A glutamate, exposed on a helix among leucines and alanines, marks the site where a nanobody is modelled against a YCII-related domain-containing protein from Streptomyces. All structures and binding outcomes here come from computation, not experiment.

Target: MFLVHVPIRPRRPEAEIPDSAAELIALSCAGRDDFEHVSVHPHALPHPVIGFYVRAESLSEARAAALSLWRRASSNLVQLQGWEPLRAESPLFRPDLETGAP

Starting nanobody: QVQLQESGGGLVQPGGSLRLSCAASGSFVSELAMGWYRQAPGKQRELVAAISIGDRTSYADSVKGRFTISRDNAKNTVYLQMNSLKPEDTAVYYCTAYSLKRNRNYWGQGTQVTVSS

The two are predicted to dock like this:
Amino acid sequence: MFLVHVPIRPRRPEAEIPDSAAELIALSCAGRDDFEHVSVHPHALPHPVIGFYVRAESLSEARAAALSLWRRASSNLVQLQGWEPLRAESPLFRPDLETGAP
Amino acid sequence: QVQLQESGGGLVQPGGSLRLSCAASGSFVSELAMGWYRQAPGKQRELVAAISIGDRTSYADSVKGRFTISRDNAKNTVYLQMNSLKPEDTAVYYCTAYSLKRNRNYWGQGTQVTVSS
Repeated sequence: MFLVHVPIRPRRPEAEIPDSAAELIALSCAGRDDFEHVSVHPHALPHPVIGFYVRAESLSEARAAALSLWRRASSNLVQLQGWEPLRAESPLFRPDLETGAP
Repeated sequence: QVQLQESGGGLVQPGGSLRLSCAASGSFVSELAMGWYRQAPGKQRELVAAISIGDRTSYADSVKGRFTISRDNAKNTVYLQMNSLKPEDTAVYYCTAYSLKRNRNYWGQGTQVTVSS
């Protein structure tokens, strides 16, 4: 299992991350065999971060899966359509986001 | 362990209505995000409707205005009211839940809905 961070940026300055983002993303992605669960860091700077927990055989496959899961969630959830993904990256770039993980 | 039991599927004519029920045990529906998926023959499962713990709803474009998801905390049950049914709505419908406490998705066994003349 891999954790992949997907930083997201607003398409418009007024875009907001819904309070229910984690659970709605999890429901939207539940139909995919490679999805385990999701974390949302709405106050991460400079951009909010979505953490996708995915089953994959390699980091390269996990990064591609995370971006695919974001596309699935944002296509299903109008509340996420105001946001675009920047990249899929290792959580090691942001260890601060994982120290308070539930 | 959260368990989900669907009911209410069946055969209905185009333009008709059905109400699907999903009874939960092992957790309160007030603590779960709940949703309905469907899978037509030869197609992938698709999310049809979802309701968050805070009662925000979301629908697939193909069902907006026709389907309504709702929660009854007293009966520990989630419903999908399906109106103006079309043959394209024919599928197995699955109840699903996400538990924030357990970081897990749960699935029901599915109920068949068939819309045919």

Numbering is sequential along each chain rather than by an antibody scheme, and swaps always refer to the nanobody. Initially, CDR1 and CDR2 meet the target helix around Glu23 and Leu27, framework Tyr37 hydrogen-bonds to the target backbone, and CDR3 reaches toward the target's strand residue His37.

## Mutant 1: Asn103Trp + Asn105Leu

In CDR3, Asn103 rests against target His37 and Asn105 against target Ala30. The pair is expected to help and is carried forward. Trp103 hydrogen-bonds to His37 and contacts target His37, Tyr53, Ala101 and Pro102, while Leu105 adds target Phe35. Both plausibly cover more nonpolar surface, although their contributions cannot be separated here.

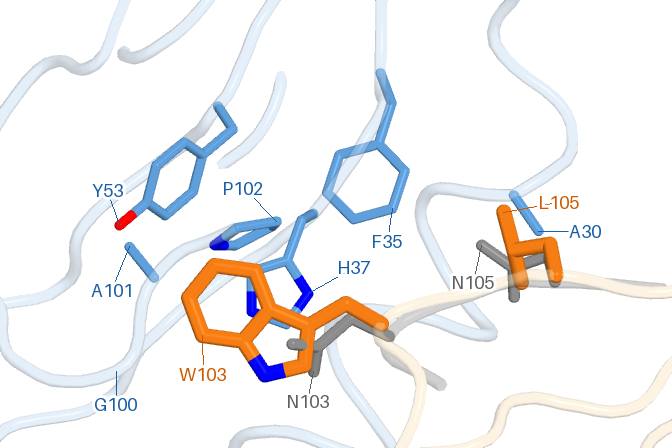
Asn103Trp + Asn105Leu near target Ala30, Phe35, His37 and Tyr53, with old side chains gray, new ones orange and target residues blue. Only one of the repeated predictions is pictured each time, with dashes for its possible hydrogen bonds; the text follows the consensus of the predictions, so the two can differ.

## Mutant 2: Ile53Ser

Ile53 in CDR2 lies against target Glu23 and hydrogen-bonds to it through the backbone. Predicted binding is stronger, and serine is kept. It retains that bond and adds another, probably because a hydroxyl suits the carboxylate better than a hydrocarbon does.

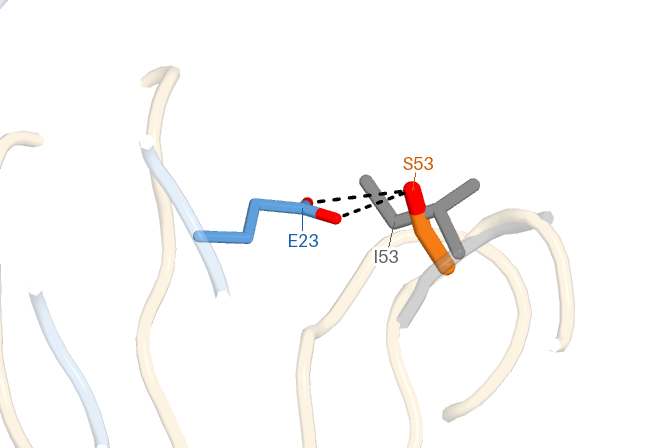
Ile53Ser beside target Glu23.

## Mutant 3: Tyr59Leu

Tyr59 in CDR2 only grazes target Asn76. Predicted binding is essentially unchanged, so tyrosine stays. Leucine makes no lasting contact, suggesting a peripheral position.

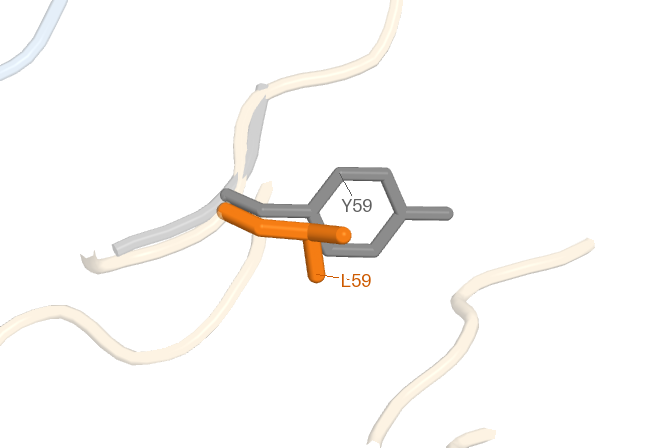
Tyr59Leu, with no target residue close enough to draw.

## Mutant 4: Ala33Val + Gly35Glu

In CDR1, Ala33 sits against target Glu23 and Leu27, and Gly35 brushes Leu27. This mutant is a much poorer predicted binder, with no reliable placement on the target. Added bulk or a buried charge may obstruct the helix.

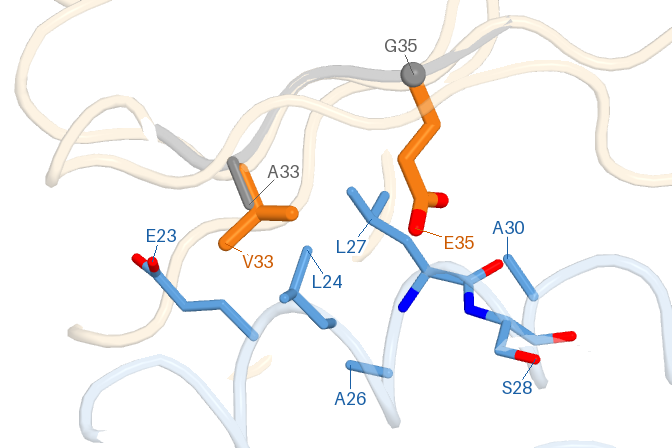
Ala33Val + Gly35Glu laid onto the earlier pose, near target Glu23 and Leu27.

## Mutant 5: Thr96Met + Lys101Met

In CDR3, Thr96 lightly touches target Leu27, and Lys101 target Pro102. The swaps are expected to hurt. Met96 presses against Leu27 and Met101 has no stable partner. Nanobody Tyr98 loses its Leu27 contact and its hydrogen bond to target His37, which Trp103 now bonds through its backbone instead. Met96 may be displacing Tyr98.

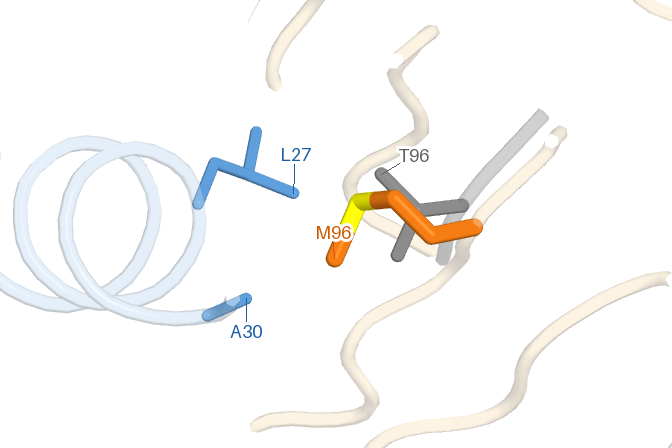
Thr96Met beside target Leu27 and Ala30.

## Mutant 6: Ser53Tyr

Ser53 hydrogen-bonds to target Glu23 through both side chain and backbone. Predicted binding is far weaker. Tyrosine still contacts and bonds to Glu23, but the backbone bond disappears, perhaps because the ring holds the loop away.

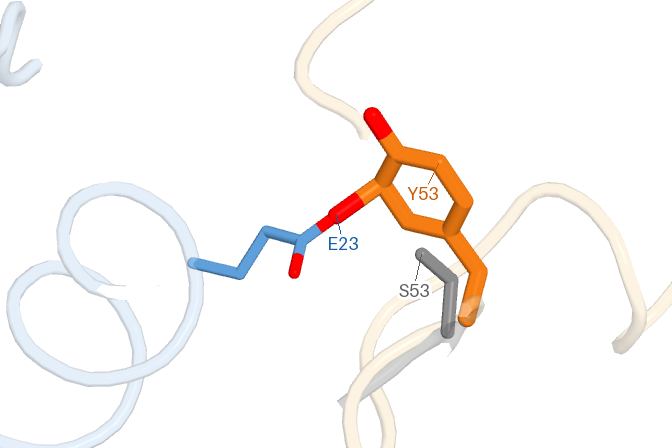
Ser53Tyr beside target Glu23.

## Mutant 7: Leu105Ile

Leu105 covers target Ala30 and Phe35. The swap is expected to make little difference and is not kept. Isoleucine, similar in size and hydrophobicity, reaches the same residues.

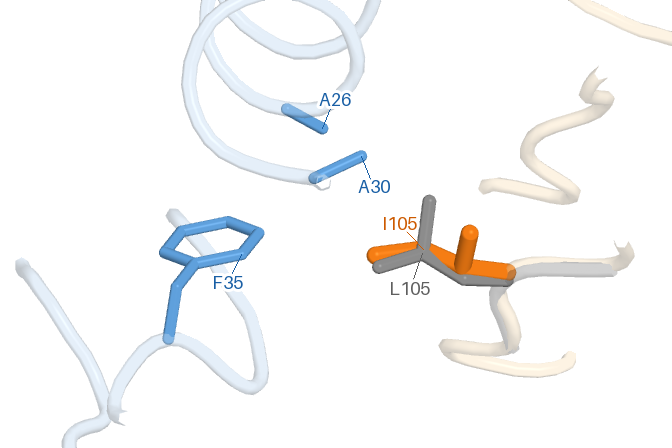
Leu105Ile near target Ala26, Ala30 and Phe35.

## Mutant 8: Gly35Ile

Gly35 makes only glancing contact with target Leu27. The swap is expected to hurt greatly, and no dependable complex emerges. Together with the earlier glutamate, this suggests too little room for a sizeable side chain, charged or not.

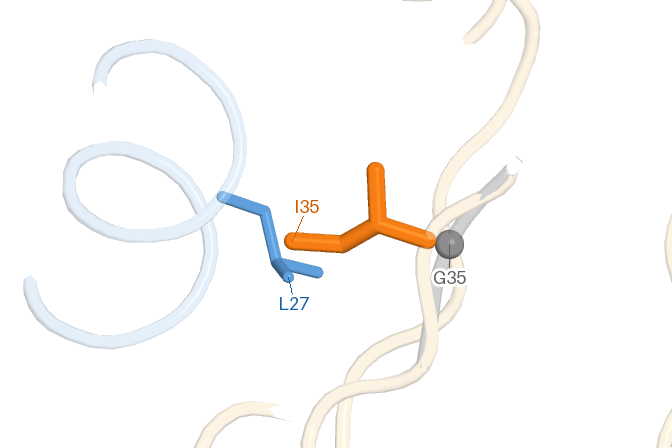
Gly35Ile laid onto the earlier pose, beside target Leu27.

## Mutant 9: Ser52Lys + Thr96His

Ser52 in CDR2 hydrogen-bonds to target Ser20 and contacts target Leu24, while Thr96 skims target Leu27. Predicted binding is much weaker, and the nanobody's position becomes uncertain. Either larger residue could crowd the helix.

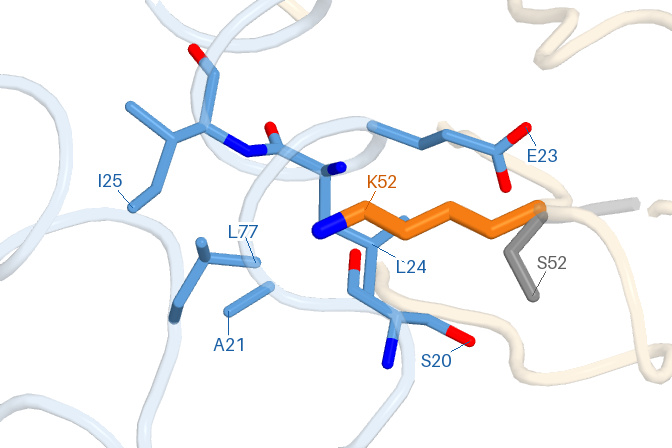
Ser52Lys laid onto the earlier pose, near target Ser20, Glu23 and Leu24.

## Mutant 10: Ser52Asn

Here Ser52, next to target Ser20 and Leu24, changes alone. The result is a far poorer predicted binder. Asparagine keeps the Ser20 bond and touches target Ser20, Glu23 and Leu24, while nanobody Arg56 loses contact with Ser20. These contacts hardly explain so large a drop, though space may be tight.

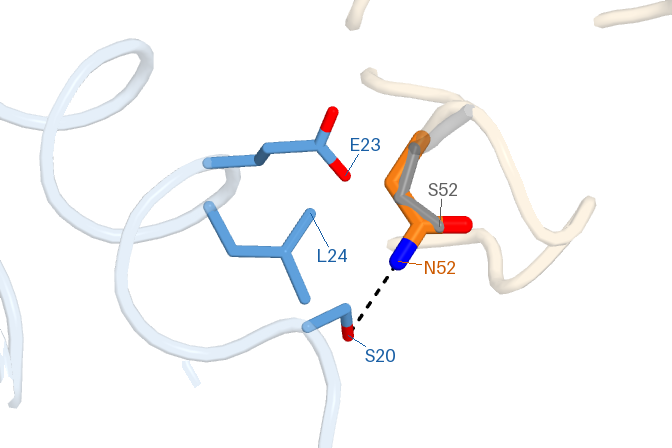
Ser52Asn near target Ser20, Glu23 and Leu24.

## Mutant 11: Ser53Arg + Trp103Gly

Ser53 bonds to target Glu23, and Trp103 spans target His37, Tyr53, Ala101 and Pro102. Predicted binding is weaker. Arg53 forms a salt bridge with Glu23, but Gly103 offers only a backbone bond to His37, and nanobody Ser52 and Arg56 lose their contacts around target Ser20. The charge pair apparently cannot offset these losses.

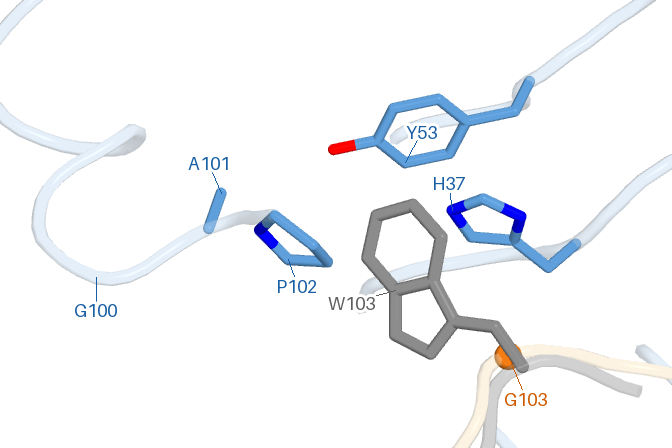
Trp103Gly near target His37, Tyr53, Ala101 and Pro102.

## Mutant 12: Leu32Ile + Ile51Glu

Leu32 in CDR1 grazes target Glu23, and Ile51 in CDR2 grazes target Leu27. The pair is expected to hurt substantially. Neither replacement engages the target firmly, and nanobody Leu105 loses target Phe35. Position 51 usually faces a nanobody's core, so a charge there might disturb the fold.

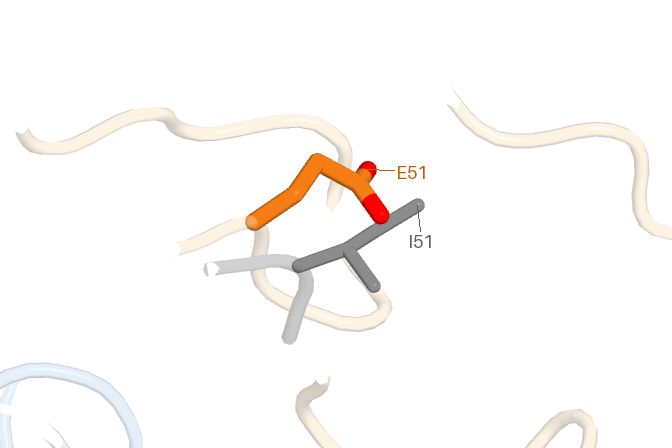
Ile51Glu, with no target residue near enough to show.

## Mutant 13: Glu31Asp

Glu31 in CDR1 has slight contact with target Glu23. Predicted binding is about the same, and glutamate stays. Aspartate preserves the charge and has no consistent partner, so little seems at stake.

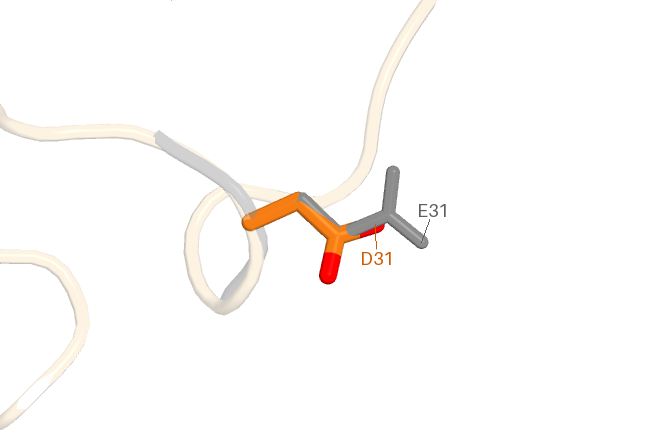
Glu31Asp, with no target residue within drawing range.

## Mutant 14: Ser52Trp + Tyr98Gln

Ser52 meets target Ser20 and Leu24, while Tyr98 in CDR3 lies on target Ala26 and Leu27 and hydrogen-bonds to target His37. This is a much poorer predicted binder, without a trustworthy docking position. Crowding at 52, loss of the ring at 98, or both could be responsible.

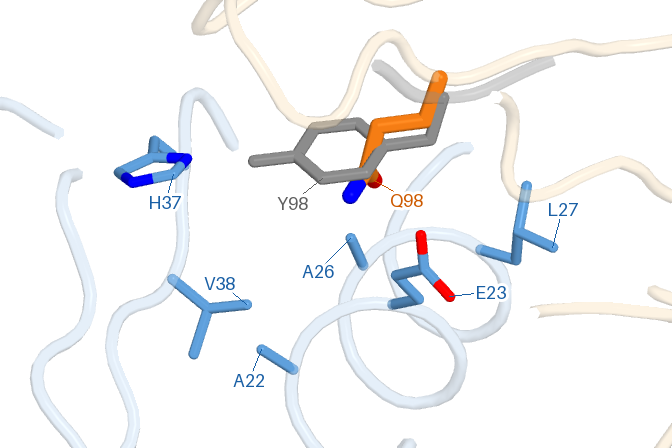
Tyr98Gln laid onto the earlier pose, near target Ala26, Leu27 and His37.

## Mutant 15: Ile51Val + Leu100Tyr

Ile51 brushes target Leu27, and Leu100 in CDR3 skims target Ala22, Glu23, His37 and Val38. The pair is expected to be neutral and is not retained. Val51 makes no lasting contact, and Tyr100 settles against Ala22 and His37 without evident benefit.

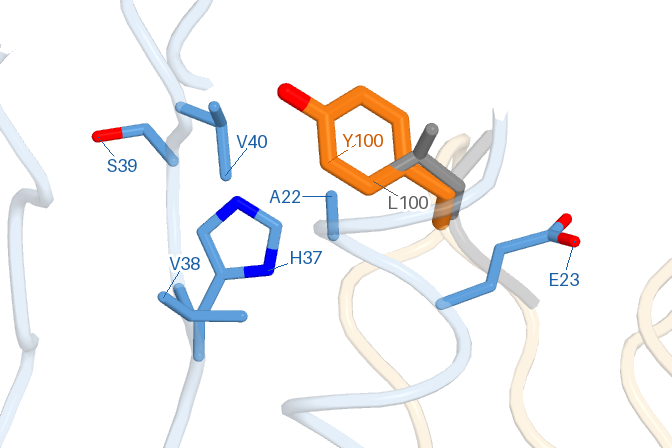
Ile51Val + Leu100Tyr shown at position 100, near target Ala22, Glu23, His37 and Val38.

## Mutant 16: Met34Leu

Met34 in CDR1 scarcely reaches target Leu27. Predicted binding hardly moves, so methionine remains. Leucine makes the same faint contact and probably fills a similar inward-facing space.

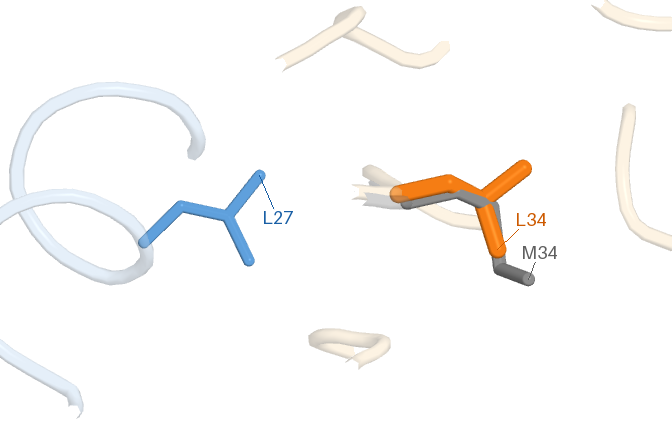
Met34Leu near target Leu27.

## Mutant 17: Leu105Phe

Leu105 rests on target Ala30 and Phe35. The mutant is a better predicted binder and becomes the best design so far. Phenylalanine also reaches target Ala26, and nanobody Tyr98 gains contact with Phe35, although framework Tyr37 loses its bond to target Gly31. A broad ring likely covers this nonpolar patch better than leucine or isoleucine.

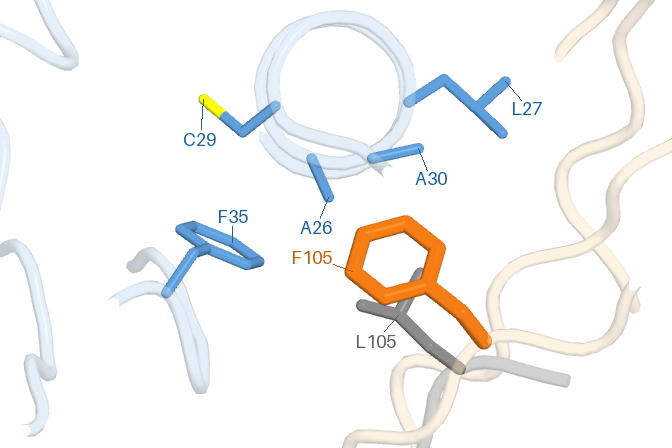
Leu105Phe near target Ala26, Ala30 and Phe35.

## Mutant 18: Ser52Ala

Ser52 now hydrogen-bonds to target Ser20 and contacts target Glu23. Predicted binding is comparable, and serine stays. Alanine keeps the Glu23 contact without the bond, suggesting that small size matters more than the hydroxyl.

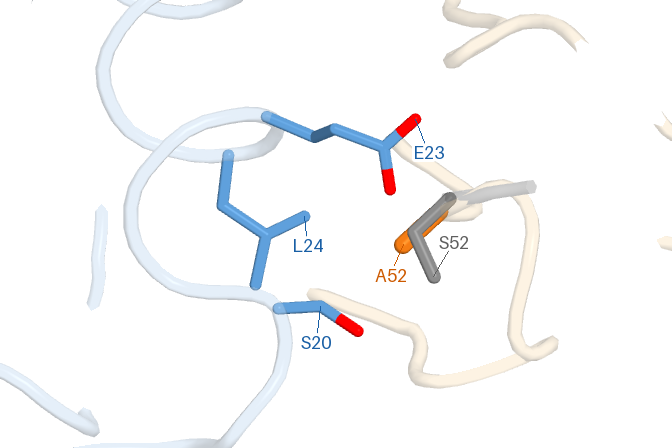
Ser52Ala near target Ser20, Glu23 and Leu24.

## What the predictions favor

The best design is mutant 17, carrying Ile53Ser + Asn103Trp + Asn105Phe relative to the start. It is a far better predicted binder, with a confidently modelled interface.

Final nanobody: QVQLQESGGGLVQPGGSLRLSCAASGSFVSELAMGWYRQAPGKQRELVAAISSGDRTSYADSVKGRFTISRDNAKNTVYLQMNSLKPEDTAVYYCTAYSLKRWRFYWGQGTQVTVSS

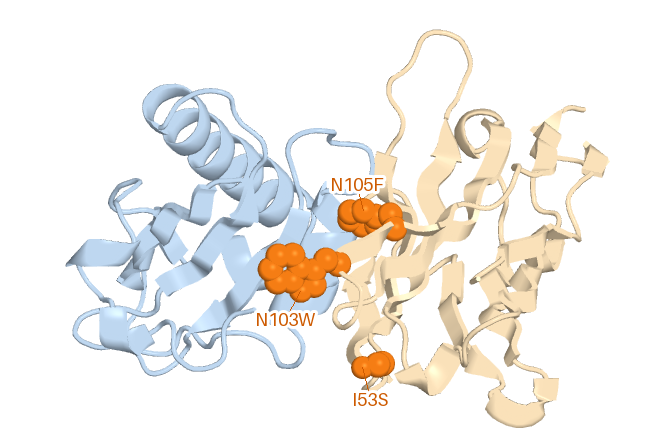
The final complex, with the target pale blue, the nanobody pale orange and side chains that differ from the start as orange spheres.

The predictions favor small residues against the target helix and aromatic ones beside it. In CDR2, position 53 does best with serine bonding to target Glu23, and position 52 accepts serine or alanine. Ala33 and Gly35 plausibly leave room for target Leu27, while framework Tyr37 bonds to the backbone of target Leu27 and Ser28.

In CDR3, Phe105 covers target Ala26, Ala30 and Phe35, and Trp103 lies on target Met1, His37 and Tyr53. Tyr98 contacts target Ala26 and Phe35 and bonds to target His37 and the Glu36 backbone. The case for Trp103 and Tyr98 rests on contacts and paired swaps.

The predictions argue against bulk at nanobody positions 35, 52 and 53 and, less certainly, against enlarging 33 or 96 or placing a charge at 51.